Nanobody variants against a tapeworm dynein light chain

A glutamate sits in the middle of this site, an acidic side chain on a helix that otherwise offers the binder mostly phenylalanines, valines and alanines. The target is a dynein light chain from Eucestoda, and the site also takes in a second helix and the N-terminal loop. The binder is a 121-residue nanobody.

Target sequence: MPHQKAVVKTTDMPDDMQQFVVEVAFAAIKTGADNQGIASYVRDAVRHEYPGNWHCIVGTNFGSEVIHGKRGLIFFKLDKHGILLFRTV

Starting nanobody: QVQLQESGGGLVQPGSSLRLSCAASGFTFSKRFMAWVRQAPGKGPEWVSSIWGRGRSSWYATSVKGRFSISRDNPSKTLYLQMNSLRPEDSAVYYCARVSSENEETIHVYRGQGTQVTVSS

Here is the predicted structure of the unmutated complex.
Amino acid sequence: MPHQKAVVKTTDMPDDMQQFVVEVAFAAIKTGADNQGIASYVRDAVRHEYPGNWHCIVGTNFGSEVIHGKRGLIFFKLDKHGILLFRTV
Amino acid sequence: QVQLQESGGGLVQPGSSLRLSCAASGFTFSKRFMAWVRQAPGKGPEWVSSIWGRGRSSWYATSVKGRFSISRDNPSKTLYLQMNSLRPEDSAVYYCARVSSENEETIHVYRGQGTQVTVSS
């Protein structure tokens, strides 16, 4: 079976945190959800494991610039999905 | 070597309960999200439930929410699925799954041999 590829573009998270987020996003996509559903799924999973106010944006082609907390930013591509997850305060 | 072994399936009547178990080895179980995936004959795999971290976060497919409960025991490296109010449409082979990106950008899905659940009158 073909393997899925995740390409991390920007992050300040430690490796285990990055792995968690990427794996959650993969699971979210497998539920068959649209972009809003993927964003909600990822945000909900992360907020239960890590403190902070989390925000998630999912799309295929977008630019972004955000202010974020320490160890609280990741942007990655998983197939056609671009996924931005960040924490404020 | 990652190994996952499911157990606890069987033939039961509608409305019955079953508890599935999955014994895990070959990875750091306590830090990884785990899932149950089921596959009925002639259908694609369906992701049923997932559990993250120390078991504080879980997700359920709409088809099973309120009836199934996922849990994990990290010291014993065991994943569970409590299935209540079983229906004939729950009949499937149930697989324990681990999703991993540890080794590269490539995401790998590891699963065991599965355990058969059959719900029929």

All structures and binding effects here are computed predictions, not measurements. Numbering is sequential along each chain, with no antibody scheme. Every mutation is in the binder and is made on the best design so far, called the reference.

Trial 1 is V99N, at a CDR3 valine that rests against target E23 and F26. Set against the reference, the variant is predicted to bind far worse, and it has no dependable placement on the target. A polar amide is probably a poor substitute for valine's methyl groups beside a phenylalanine ring.

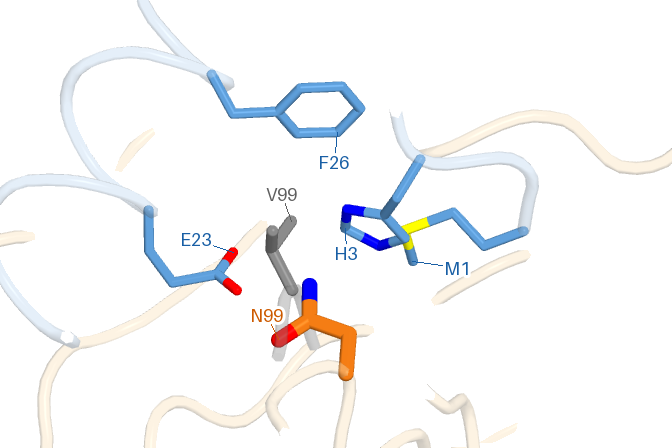
V99N beside target E23 and F26, with the old side chain in gray, the new one in orange and target residues in blue. Dashes in these pictures mark polar contacts in a single prediction; only those that persist from model to model count as bonds in the text.

Trial 2 is E105M+T106L+I107Q, in CDR3. The backbones of E105 and I107 hydrogen-bond to those of target A6 and Q4, respectively. T106 touches target H3, and I107 nestles among target Q4, V22, F26 and L78. When these mutations are introduced, predicted binding declines sharply, and no reliable complex emerges. Putting glutamine in a largely nonpolar niche is a plausible cause, though it cannot be separated from the other changes.

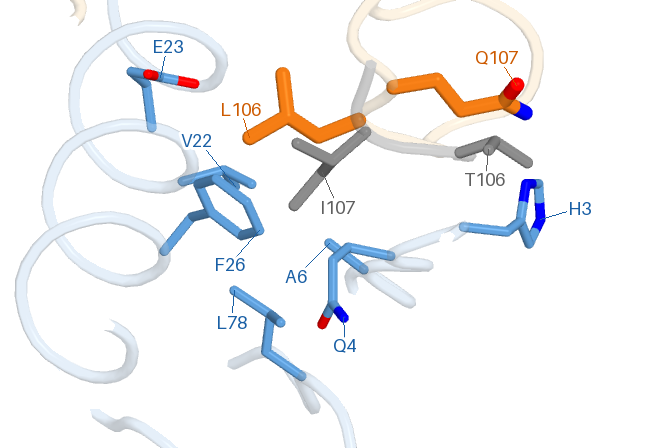
I107Q and T106L with target H3, Q4, V22, F26 and L78.

Trial 3 changes that same isoleucine alone, with I107L. With leucine in place, the binder is expected to bind about as well as before. L107 keeps the backbone bond and the packing partners, and also reaches target E23, so the niche seems to accept either aliphatic shape. The reference is unchanged.

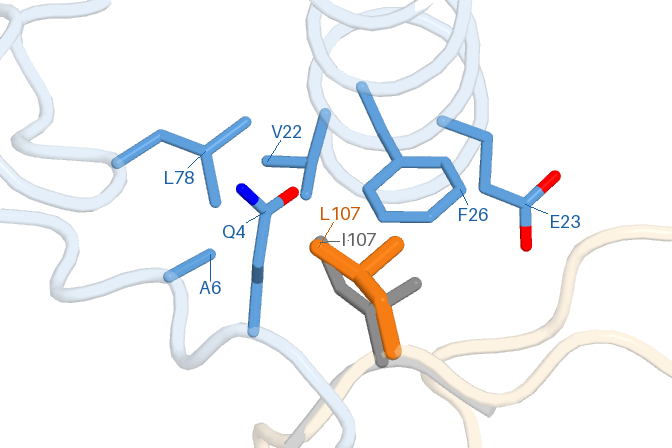
I107L among target Q4, V22, E23, F26 and L78.

Trial 4 is F33W+W52Y+E105V. F33 in CDR1 lies on target E23 and A27, W52 in CDR2 meets target F20, Y41, A45 and E49, and E105 pairs with target A6. Next to the reference, this variant binds worse in the prediction. Its placement is too uncertain to show which mutation is responsible.

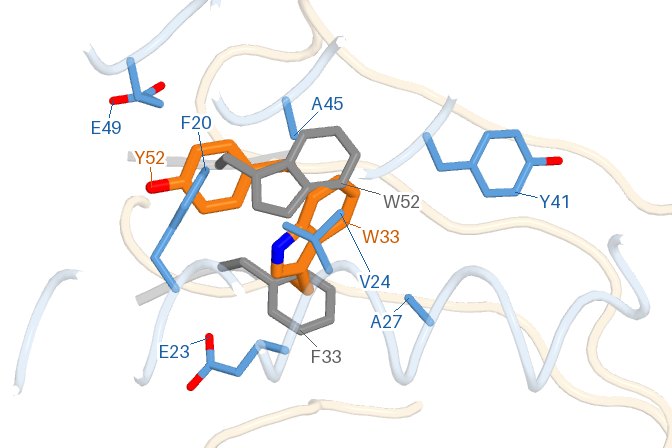
W52Y and F33W with target F20, E23, A27, Y41 and E49.

Trial 5 is E105L, where the glutamate's only steady contact is its backbone bond to target A6. Compared with the reference, its modelled binding is superior, and it becomes the new reference. Leucine keeps that bond and adds packing against target Q18, Q19 and V22. Binder E104 gains a backbone hydrogen bond with target K5, while binder I107 loses touch with target V22 and L78. The likely benefit is a nonpolar side chain covering helix surface that glutamate leaves unused.

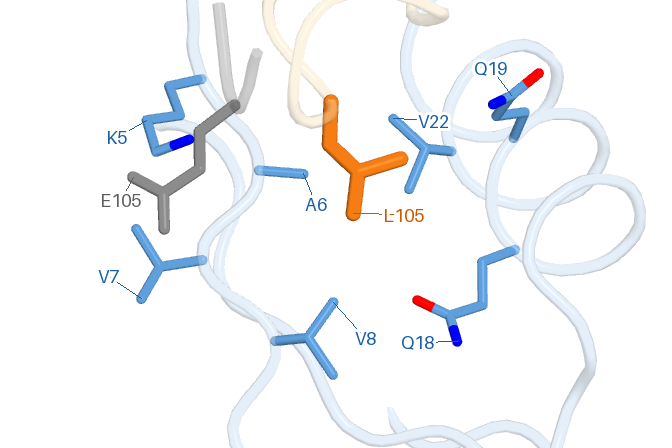
E105L with target A6, Q18, Q19 and V22.

Trial 6 is V99W, again at the valine touching target E23 and F26. When tryptophan is introduced, computed binding declines. W99 holds on to target F26 but loses E23, and binder framework residue W47 shifts from target F26 and K30 to T31. The large ring probably disturbs a space better suited to a compact hydrophobe.

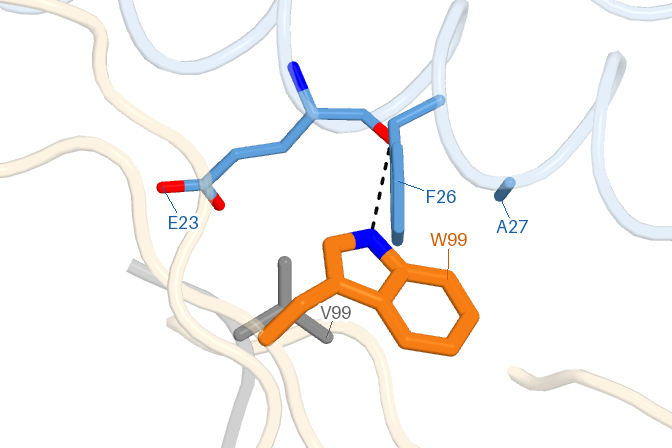
V99W beside target E23, F26 and A27.

Trial 7 is L105S, replacing the leucine that lies against target Q18, Q19 and V22. With serine here, the binder is predicted to bind worse. S105 keeps the backbone bond to target A6 and touches target K5, but its helix contacts disappear. This supports the idea that leucine's advantage comes from side-chain packing.

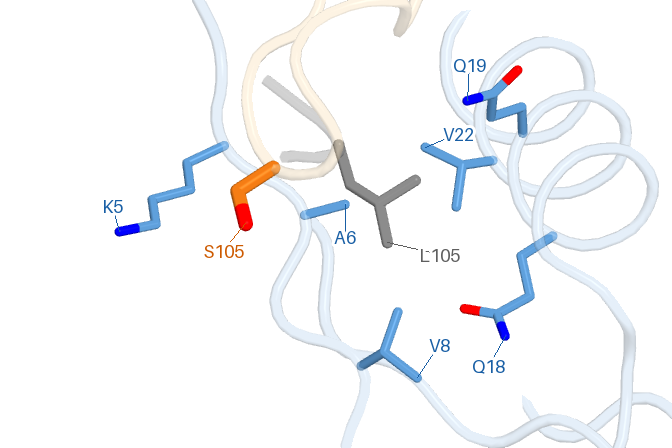
L105S with target K5, A6, Q18, Q19 and V22.

Trial 8 is R56H+T106N. R56 in CDR2 has no consistent partner, and T106 leans on target H3. Next to the reference, the variant is predicted to bind about equally well, and it is not kept. H56 also finds no partner, while N106 hydrogen-bonds to target H3 and touches target K5. These added contacts bring no evident gain.

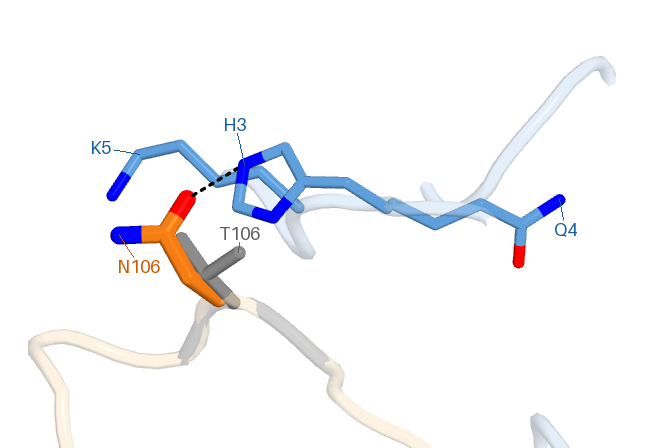
T106N with target H3, Q4 and K5.

Trial 9 is R56H+V99Y+L105Q, changing the unengaged arginine, the valine by target F26 and the leucine by target V22. Set against the reference, its predicted binding is far inferior, with no trustworthy bound arrangement. Bulk at 99 and polarity at 105 both echo earlier single mutations that fare poorly, so either or both may be responsible.

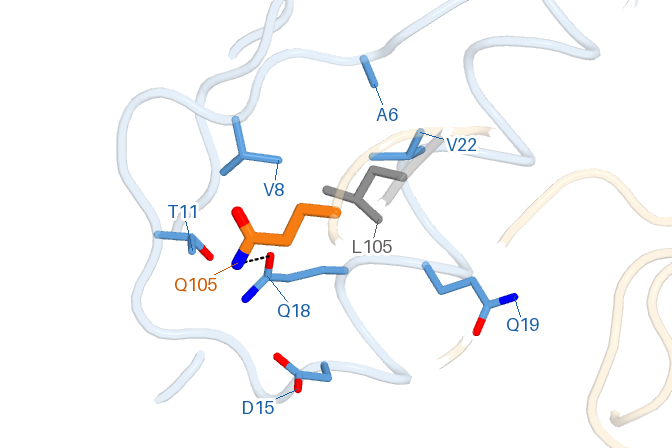
L105Q with target A6, V8, Q18, Q19 and V22.

Trial 10 is E104S, at a CDR3 residue joined to target K5 by a backbone hydrogen bond. When serine is introduced, modelled binding holds steady and the reference stays. The bond survives, which suggests that the glutamate's charge matters little here.

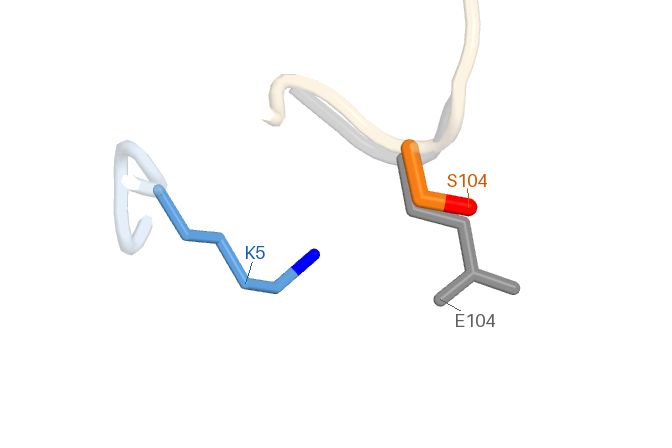
E104S beside target K5.

Trial 11 is W59Y+E104Q. W59 in CDR2 sits against target T31 and Y41, and E104 has its bond to target K5. With both mutations in place, expected binding is about the same, and neither is carried forward. Q104 keeps the bond. Y59 loses target T31, stays against target Y41, and hydrogen-bonds to target D44 and the backbone of target Y41 and A45. The new polar contacts may simply offset the smaller ring.

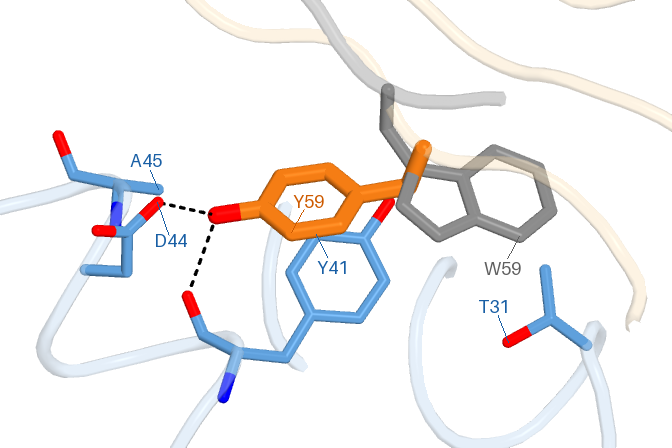
W59Y with target T31, Y41, D44 and A45.

Trial 12 is L105V+I107T. Both residues pair with the target backbone, with L105 also covering target Q18, Q19 and V22, and I107 touching target Q4 and F26. Next to the reference, the variant is predicted to bind far worse, and it settles into no convincing position. Shortening one side chain while making the other smaller and more polar probably removes packing that holds CDR3 in place.

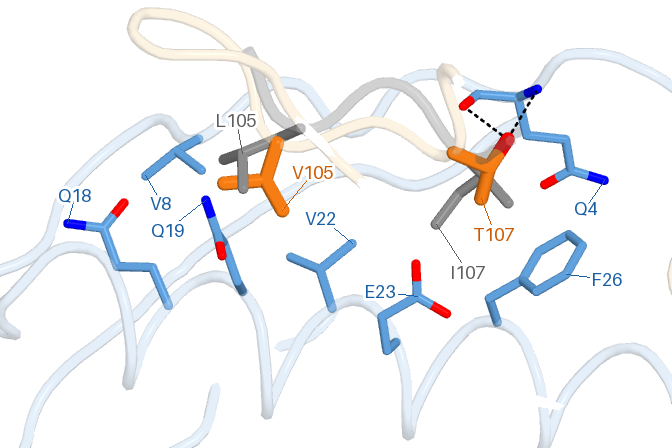
L105V and I107T with target Q4, Q18, Q19, V22 and F26.

Trial 13 is G53K, at a CDR2 glycine that only grazes target E49. Compared with the reference, its computed binding is far superior, and it takes over as the reference. K53 lies against target F20 and E49 and makes a backbone hydrogen bond with the latter. Binder W52 trades target F20 for H48, and binder R32 gains a salt bridge to target E23. Lysine's long chain plausibly supplies packing, and its charge may suit the nearby glutamate, although it forms no salt bridge itself.

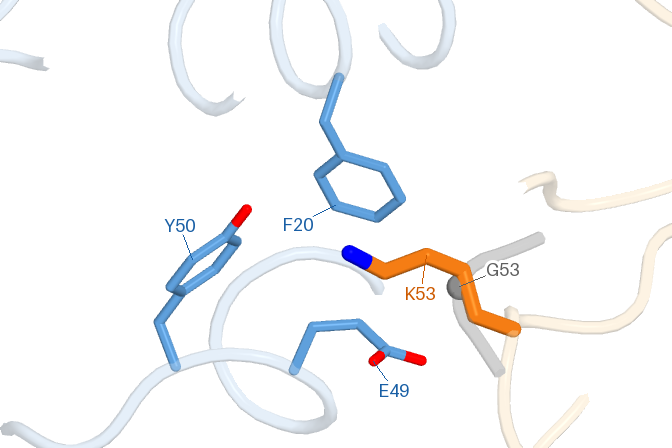
G53K with target F20, E49 and Y50.

Trial 14 is S100T+L105V+I107P. S100 in CDR3 just brushes target E23. Besides their backbone bonds, L105 now touches target Q19, and I107 target Q4 and F26. When these mutations are introduced, predicted binding falls steeply, leaving no reliable contacts to read. Proline lacks an amide hydrogen and could disrupt the pairing with target Q4, but this trial does not isolate it.

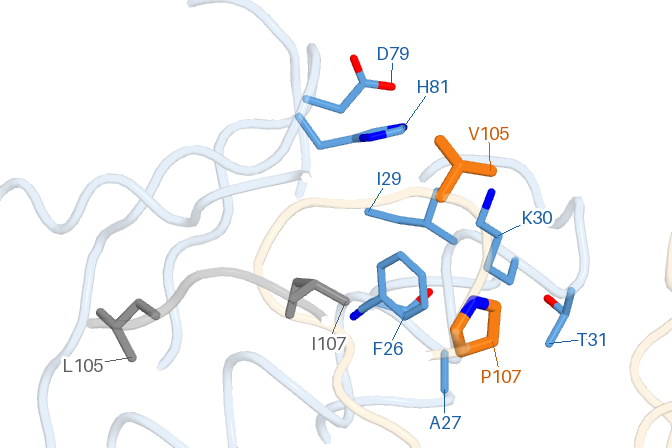
L105V and I107P, with the variant overlaid on the earlier design's pose and target F26, A27, K30 and T31 drawn.

Trial 15 is W52T+E102D. W52 spreads across target Y41, A45, H48 and E49, while E102 in CDR3 makes only glancing contact with target Q19 and E23. With this pair in place, the binder is predicted to bind better and becomes the reference. T52 touches target F20, and D102 makes a backbone hydrogen bond with target Q19. Binder F33 and S50 now reach target Y41, and binder R56 meets target H48, though binder R32 loses its salt bridge. Removing the large ring may let its neighbors settle closer, but either mutation could account for the gain.

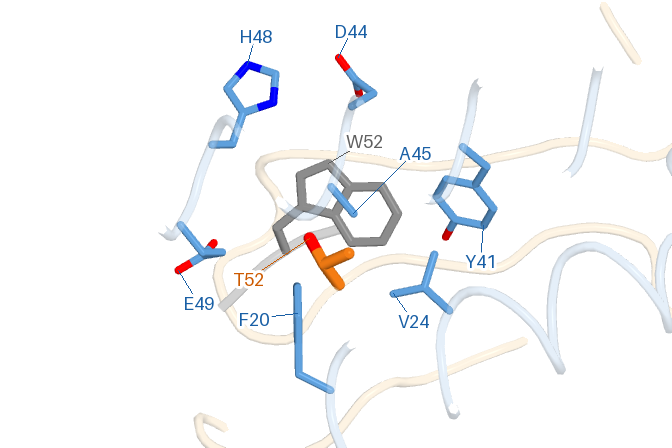
W52T with target F20, Y41, A45, H48 and E49.

Trial 16 is F33I+K53G+S57Y. F33 contacts target V24, A27 and Y41, and K53 by now hardly reaches target F20 and E49. S57 in CDR2 hydrogen-bonds to target D44 and H48 and touches target A45. Next to the reference, the variant binds better in the prediction, so all three mutations are kept. I33 rests on target E23 and V24, G53 has no lasting contact, and Y57 lies along target Y41, D44, A45 and H48. Binder R56 gains a salt bridge to target E49, and binder W59 adds target A27 and A28. Tyrosine may be covering the surface vacated by binder W52, and the lysine seems dispensable in this setting, but the individual effects are unresolved.

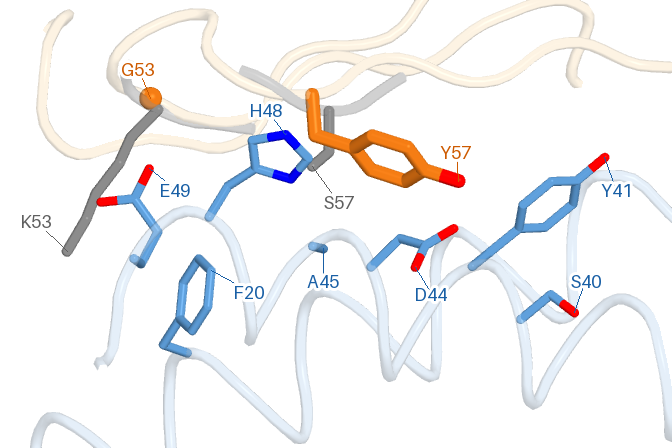
S57Y and K53G with target F20, Y41, D44, A45, H48 and E49.

Trial 17 is I33L+V99I+N103P. I33 touches target E23 and V24, V99 touches target E23, and N103 in CDR3 skims target Q19. Set against the reference, its predicted binding is essentially indistinguishable, so the reference stands. L33 and I99 both contact target E23, L33 loses target V24, and P103 stays at the fringe. Similar aliphatic side chains appear to be tolerated at 33 and 99, at least in this combination.

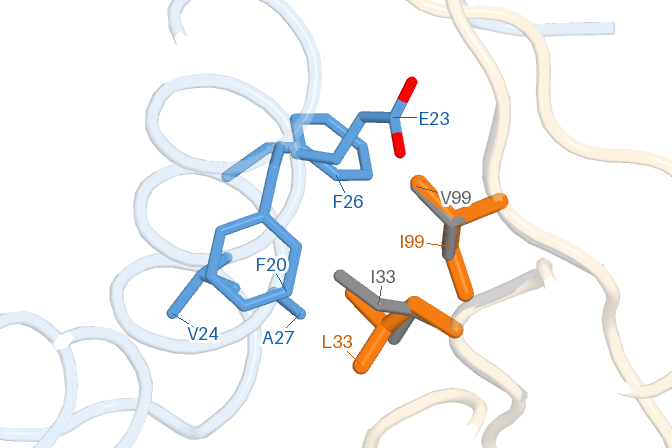
I33L and V99I with target E23, V24 and F26.

The best design overall comes from trial 16 and is predicted to bind far better than the start. It carries F33I+W52T+S57Y+E102D+E105L, with position 53 back at glycine.

Final sequence: QVQLQESGGGLVQPGSSLRLSCAASGFTFSKRIMAWVRQAPGKGPEWVSSITGRGRYSWYATSVKGRFSISRDNPSKTLYLQMNSLRPEDSAVYYCARVSSDNELTIHVYRGQGTQVTVSS

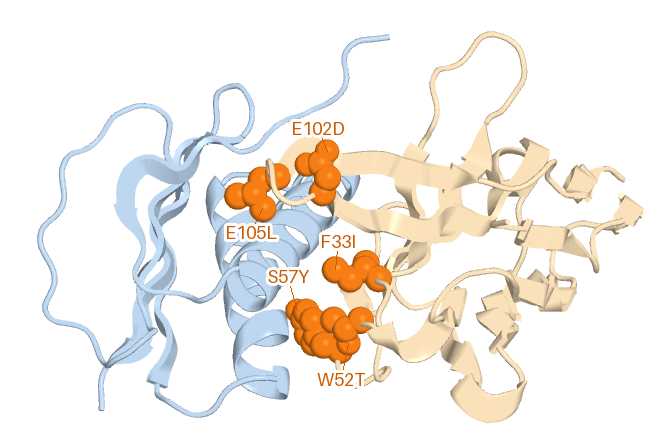
The whole final complex, with the target in pale blue, the binder in pale orange and side chains that differ from the start as orange spheres.

Against this target, the predictions favor a CDR3 that pairs its backbone with target Q4 and A6 while laying aliphatic side chains on the adjacent helix. That means leucine at binder 105 for target Q19 and V22, isoleucine or leucine at 107 for target V22 and F26, and a compact hydrophobe such as valine at 99. Binder 104 and 106 accept other polar residues. In the final model the central glutamate, target E23, has polar partners in binder R32 and S101, while binder W47 and V109 help cover target F26.

On the second helix, the favored combination is a small threonine at binder 52, aromatics at 57 and 59 around target Y41, and arginines at 54 and 56 paired with target E49. Lysine at binder 53 is favored alongside W52, but the best design does without it. The things to avoid are asparagine or a large aromatic at 99, a small or polar residue at 105, and probably a polar residue or proline at 107, though that last warning rests only on combined mutations.